Client: The target is phosphoribosylglycinamide formyltransferase from Aquificae.

Target sequence: MDIVVLISGRGSNLEAIAQAYSTGKIKGEIKLVISNRKEARGLKTAEKFRIKGEFVDPSIFENREEYDRFLVDRIKKEKPDLVVLAGYMRILSDNFIKTFEGKLINIHPSLTPAFKGLKAQKQAIEYGAKFSGCTVHFVTRDLDAGPVIVQAVVPITLDDTEESLTEKILEYEHRVYPQAIKWISENRVKINGRKVIVEGARYGTLPVNPALEDF

Starting minibinder: QSFALYIYLQRFNIGQIRKIANLYEEAQKKKGSGGKVTVDEFAALLIEFFGVDSDPSLDEYEKDMLRDFLQLIAEFVMEHYDKVKAYLKEEAER

Predicted complex (target, then binder):
Amino acid sequence: MDIVVLISGRGSNLEAIAQAYSTGKIKGEIKLVISNRKEARGLKTAEKFRIKGEFVDPSIFENREEYDRFLVDRIKKEKPDLVVLAGYMRILSDNFIKTFEGKLINIHPSLTPAFKGLKAQKQAIEYGAKFSGCTVHFVTRDLDAGPVIVQAVVPITLDDTEESLTEKILEYEHRVYPQAIKWISENRVKINGRKVIVEGARYGTLPVNPALEDF
Amino acid sequence: QSFALYIYLQRFNIGQIRKIANLYEEAQKKKGSGGKVTVDEFAALLIEFFGVDSDPSLDEYEKDMLRDFLQLIAEFVMEHYDKVKAYLKEEAER
């Protein structure tokens, strides 16, 4: 399973994914890490793991569509099996989504569709929710988040702040995101409409559904 | 609705989409005939609404990253505002 990862920031999910590749838990390689921000710490993470990292400056393009066309061409040169969004803070164009349909994934720090949108942890706390979590999903052209691969449930305690809840959710993100990539690498992830089945996985489990394996 | 609109709608919940639109319209009303709301002016309202500058979970790099993202959102909404309004009208009629 060869992948390309898109980032804008720290790349803590990139680091968890890179660790899984470097220890042989996921076979193949991370071909390229692309950032739309020059100073993204995730580019340093790529360097640490000896992964090729590139800053692609959006400001030298006329518009978002031209930037994304360049990204599509650049990504295709690496011939990845999967494109992974890991804290990528831009609006993707139609052409980008169409080109990578079925092999473009993202992680969101809520139990989508609950608390979809920006500042998901703040939304959950202000709503008074007793649970949140994270969701790994395909990126599609649908109005809602695309088909869900795996979710982790995280309890919200009375003492939780936006910061403490973020940290708790990140712990599970770092486990479920590499696990989802591994399942895809094993050709176990089957999509039927909005439904995703991970073949041979255990369903109906807590706190992660389907259950974590070897992570 | 345009595909660019779908991607925008995926990044926000319906309440956020409504508030973003309301912030833009309120800013336009305050300007009156004094010119158009600029992207920078609208982005500043979004940065305030999302509490970026006061968020204790973000370091300065992450705050700057979100400011840039909200600048993009401001540009997008201003460019496609008629489509955003049409979407919100349809949602209100459901």

Consultant: All structures and binding effects here are computed and would need confirming by experiment.

Client: Is changing the binder's glutamine 16 to arginine likely to hurt the interaction?

Consultant: Yes, it likely hurts badly. Gln16, in the second helix, hydrogen-bonds to the backbone of target Leu118. With arginine, no reliable binding arrangement emerges. A longer, positive side chain may fit poorly near the target's Lys116 and Lys119.

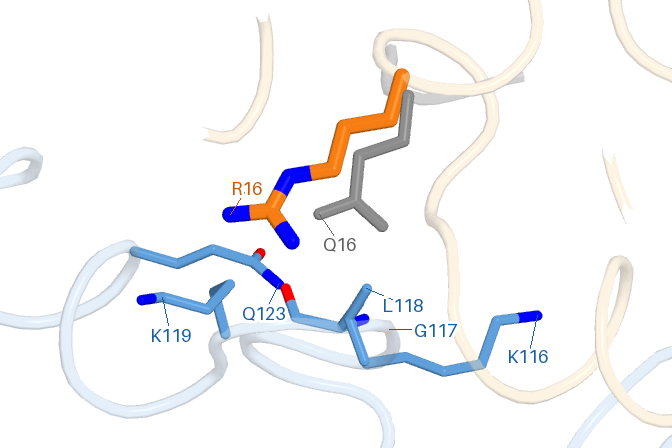
Glutamine 16 to arginine, overlaid on the earlier pose near target Lys116, Leu118 and Lys119, with the old side chain gray, the new orange and target residues blue. The close-ups each come from a single predicted structure, whose polar contacts are dashed; the discussion ignores those that don't recur across predictions.

Client: Would it bind better or worse after proline 56 to glycine?

Consultant: Neither, it should be similar. This loop proline only grazes target Glu163, and glycine makes no lasting contact, so there seems little to lose.

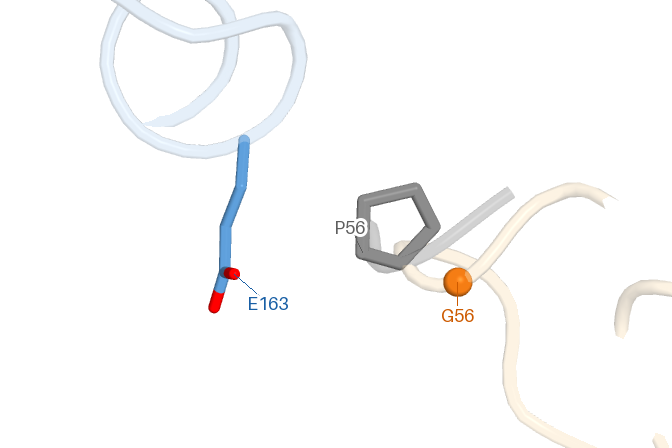
Proline 56 to glycine, with target Glu163.

Client: Verdict on glycine 51 to serine?

Consultant: Neutral, by prediction. This loop position brushes target Lys119, and serine adds only a glancing contact with Lys122. The starting design remains the incumbent.

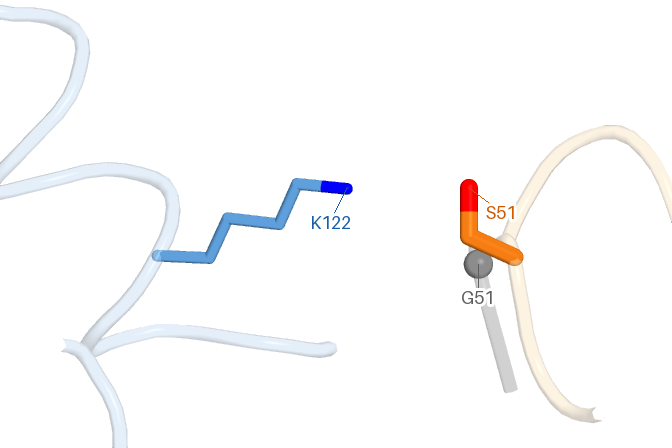
Glycine 51 to serine, with target Lys122.

Client: Does isoleucine 7 to glutamine improve binding?

Consultant: Yes, predicted binding goes up. Ile7, in the first helix, rests against target Ile91 and Ile97. Glutamine keeps both and adds Leu92, while binder Leu72 gains contact with target Ile91, though binder Asp59 loses a salt bridge. A polar residue is a surprising fit here; perhaps removing isoleucine's branch eases the packing. This candidate becomes the incumbent.

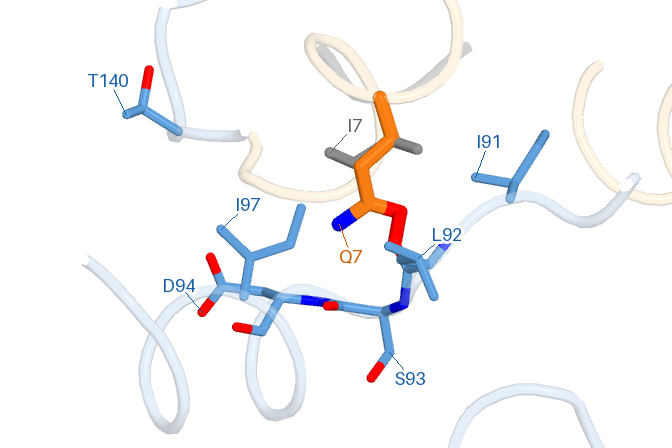
Isoleucine 7 to glutamine, with target Ile91, Leu92 and Ile97.

Client: Weaker or stronger with phenylalanine 12 to tyrosine?

Consultant: Much weaker, as modelled. Phe12, in the loop after the first helix, lies against target Leu118. Tyrosine leaves no dependable pose, possibly because its hydroxyl is hard to accommodate at a hydrophobic contact.

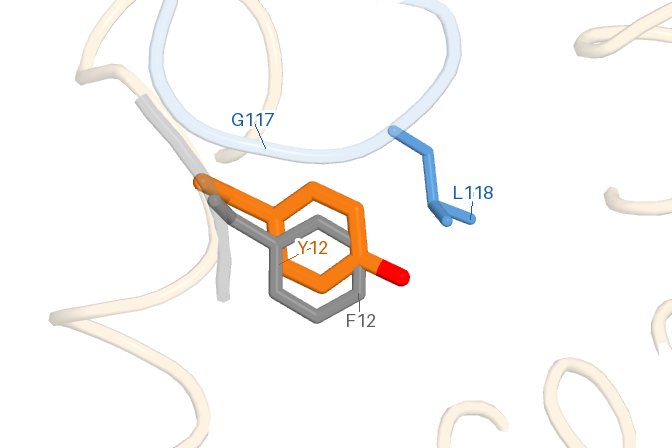
Phenylalanine 12 to tyrosine, with target Gly117 and Leu118.

Client: Is the glutamine 7 to alanine candidate stronger or weaker than the incumbent?

Consultant: Stronger, the predictions say. Alanine only skims target Ile91, Leu92 and Ile97, where glutamine packed, but binder Tyr6 gains contact with target Asp94. Alanine favors helices, and its small size may let neighbors settle closer. Both substitutions here suggest that a large hydrophobic side chain is unnecessary. Ala7 is carried forward in the new incumbent.

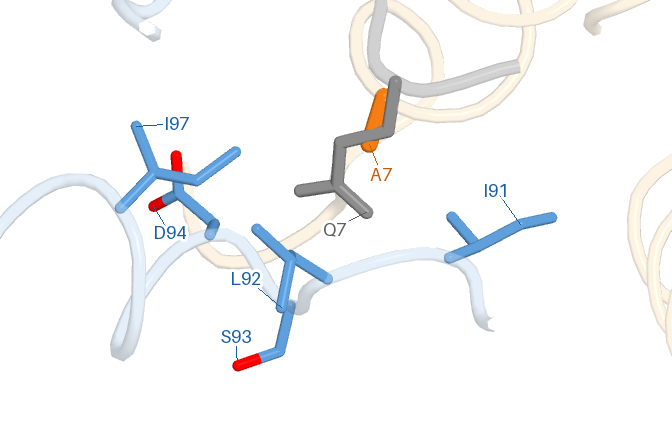
Glutamine 7 to alanine, with target Ile91, Leu92, Asp94 and Ile97.

Client: Is phenylalanine 76 to valine likely to hurt?

Consultant: Yes, it likely hurts a great deal. In the incumbent, this fourth-helix ring touches target Arg64 and Ile91; valine keeps only Arg64. Binder Tyr6 also loses its hold on target Asp94 and Ile97, despite new contacts from binder Phe3 and Ala7. The ring's reach seems to help seat both helices.

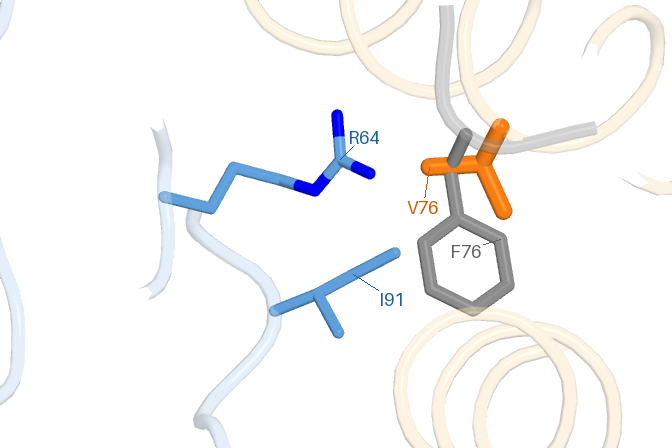
Phenylalanine 76 to valine, with target Arg64 and Ile91.

Client: Better or worse after arginine 11 to histidine?

Consultant: Neither, it should be comparable. At the end of the first helix, histidine keeps arginine's hydrogen bond to the backbone of target Arg90. It adds packing on target Ile91 and a backbone bond with Leu118, but binder Tyr8 and Leu72 lose Ile91. These shifts may cancel out.

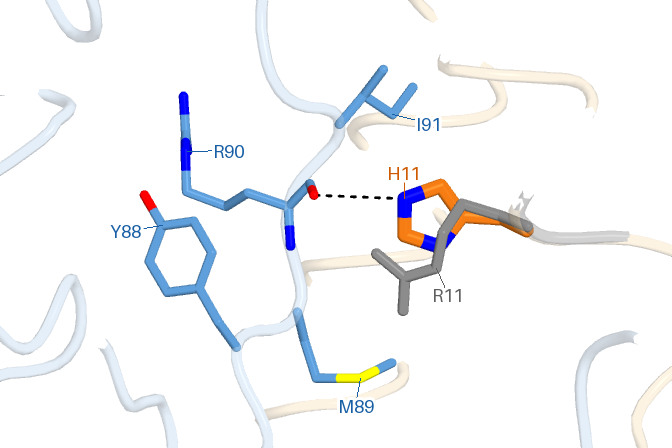
Arginine 11 to histidine, with target Arg90 and Ile91.

Client: Verdict on methionine 65 to leucine?

Consultant: Computed to be neutral. Both fit against target Ser8, Arg37 and Met89 from the fourth helix, so a similarly sized hydrophobic side chain appears sufficient.

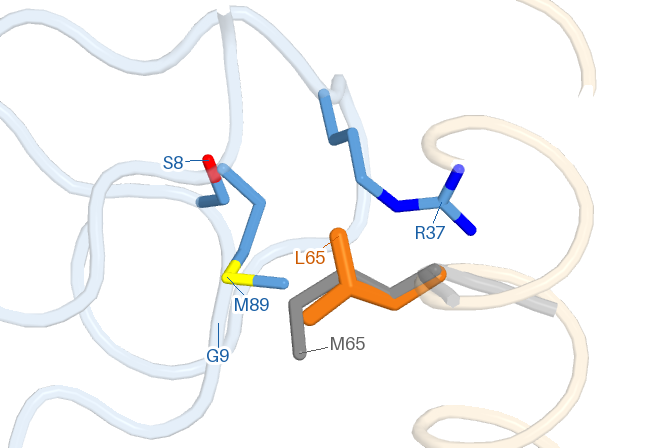
Methionine 65 to leucine, with target Ser8, Arg37 and Met89.

Client: Does tyrosine 8 to phenylalanine make it bind better?

Consultant: No, predicted binding stays about the same. Either ring in this first-helix position leans on target Ile91, so the hydroxyl looks dispensable.

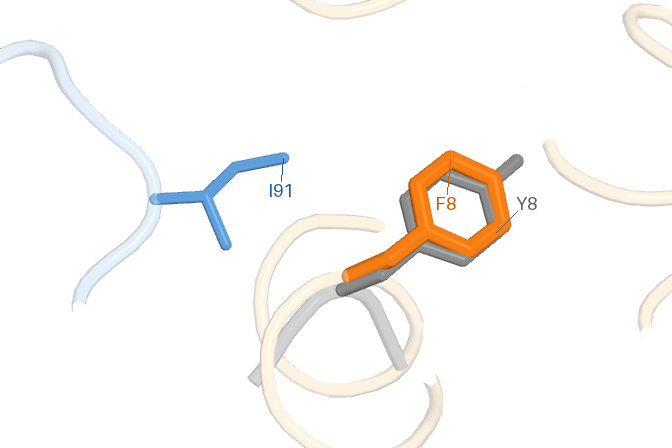
Tyrosine 8 to phenylalanine, with target Ile91.

Client: Weaker or stronger with glutamine 1 to serine?

Consultant: Neither is expected. At the binder's tip, neither residue holds a steady contact with the target.

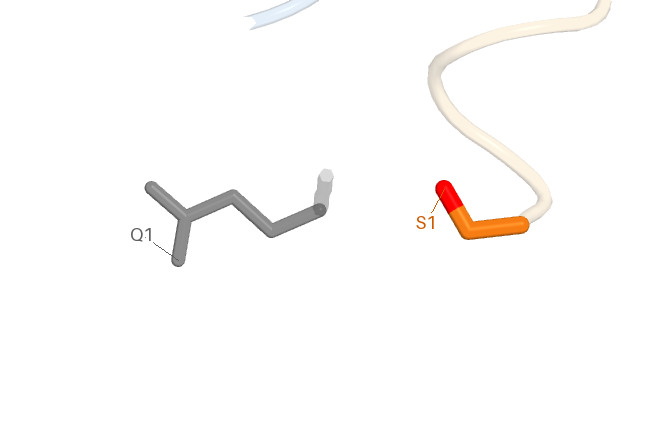
Glutamine 1 to serine, with the old binder overlaid on the new pose and no target residue near enough to draw.

Client: Is the arginine 11 to glutamine candidate stronger or weaker than the incumbent?

Consultant: About on par, as modelled. Glutamine gives up the hydrogen bond to target Arg90 and only grazes Gly117 and Leu118. Taken with the histidine result, this suggests that neither the bond nor the positive charge is essential. Arg11 stays.

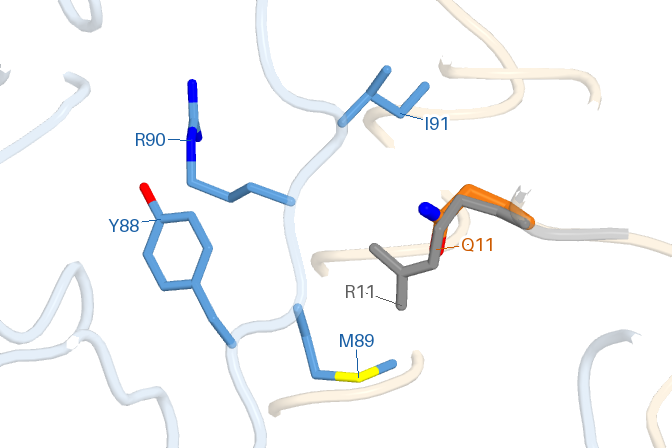
Arginine 11 to glutamine, with target Met89, Arg90 and Ile91.

Client: Is glutamine 10 to valine likely to hurt the interaction?

Consultant: Yes, it likely does. From the first helix, Gln10 hydrogen-bonds to the backbone of target Thr140 and Asp142. Valine's side chain cannot, and sits against Leu143 instead. Binder Leu9 also loses its backbone bond to target Lys116. The added hydrophobic contact apparently fails to repay these polar losses.

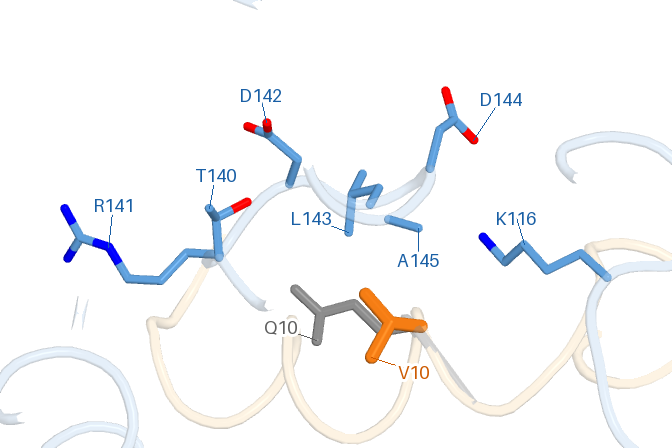
Glutamine 10 to valine, with target Thr140, Asp142 and Leu143.

Client: Better or worse after aspartate 55 to glutamine?

Consultant: Neither, it should be similar. This loop aspartate forms a salt bridge with target Lys119 but sits near the like-charged Glu162. Glutamine hydrogen-bonds to both, plausibly giving up an attraction and a repulsion together.

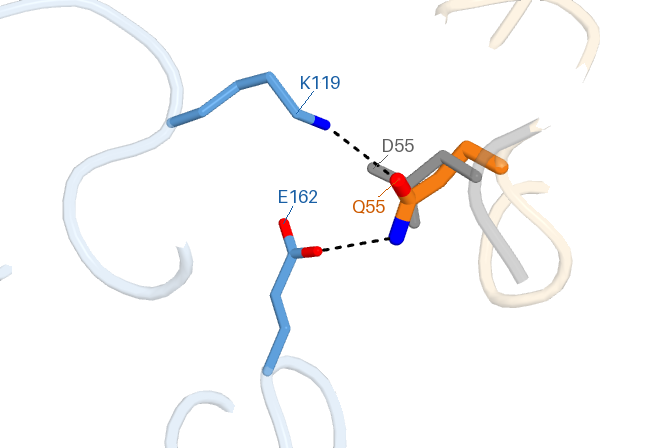
Aspartate 55 to glutamine, with target Lys119 and Glu162.

Client: Verdict on phenylalanine 12 to tyrosine, now with Ala7 in place?

Consultant: Strongly detrimental again, by prediction. This time tyrosine keeps the contact with target Leu118 and adds Gly117, but binder Tyr6 loses its hydrogen bond to target Asp94 and its packing on Asp94 and Ile97. Accommodating the hydroxyl may shift the first helix.

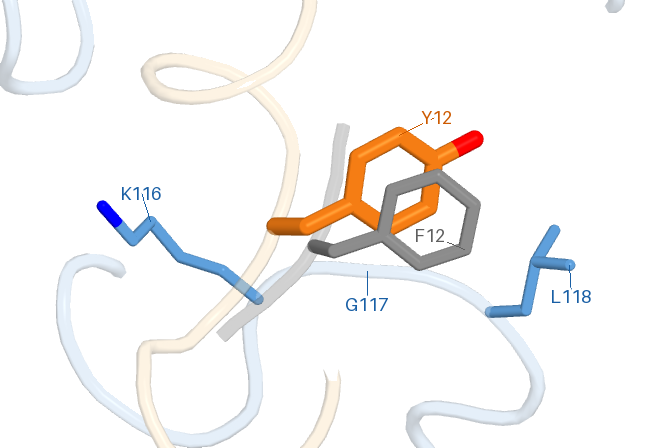
Phenylalanine 12 to tyrosine, with target Lys116, Gly117 and Leu118.

Client: Which design is best overall?

Consultant: The incumbent, whose only net change is isoleucine 7 to alanine. It is predicted to bind far better than the starting design, with a confidently modelled interface.

Final sequence: QSFALYAYLQRFNIGQIRKIANLYEEAQKKKGSGGKVTVDEFAALLIEFFGVDSDPSLDEYEKDMLRDFLQLIAEFVMEHYDKVKAYLKEEAER

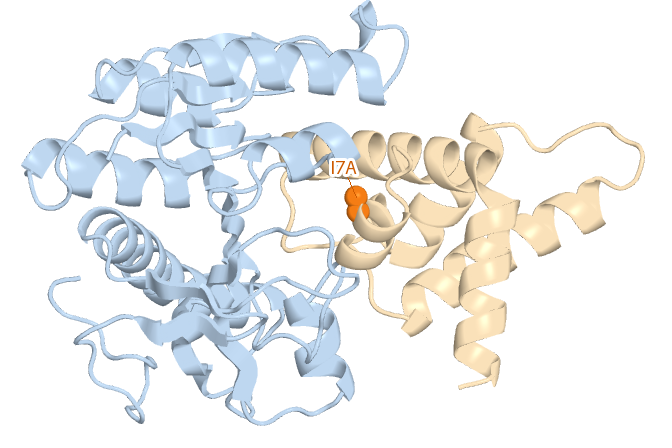
The whole final complex, with the target pale blue, the binder pale orange and the changed side chain as orange spheres.

Client: What does this target want from a binder?

Consultant: The predictions favor a small residue at binder position 7, a large hydrophobic ring at 76 against target Ile91, and phenylalanine at 12 against Leu118. They also favor glutamines at 10 and 16 that hydrogen-bond to the target's backbone.

Other modelled contacts were never substituted, so their importance is less certain. Binder Tyr6 meets target Asp94, binder Asn13 bonds to target Lys116 and Gln123, and binder Tyr61 and Asp68 engage target Arg37. Binder Phe69, Leu72 and Ile73 cover the target's stretch from Met89 to Ile91.

Binder positions 1, 11, 51, 55 and 56 tolerate the substitutions tried, as do 8 with another aromatic ring and 65 with another hydrophobic side chain. The predictions argue against arginine at 16, a hydroxyl on the ring at 12, shrinking 76 to valine, and trading the hydrogen bonds at 10 for hydrophobic contact.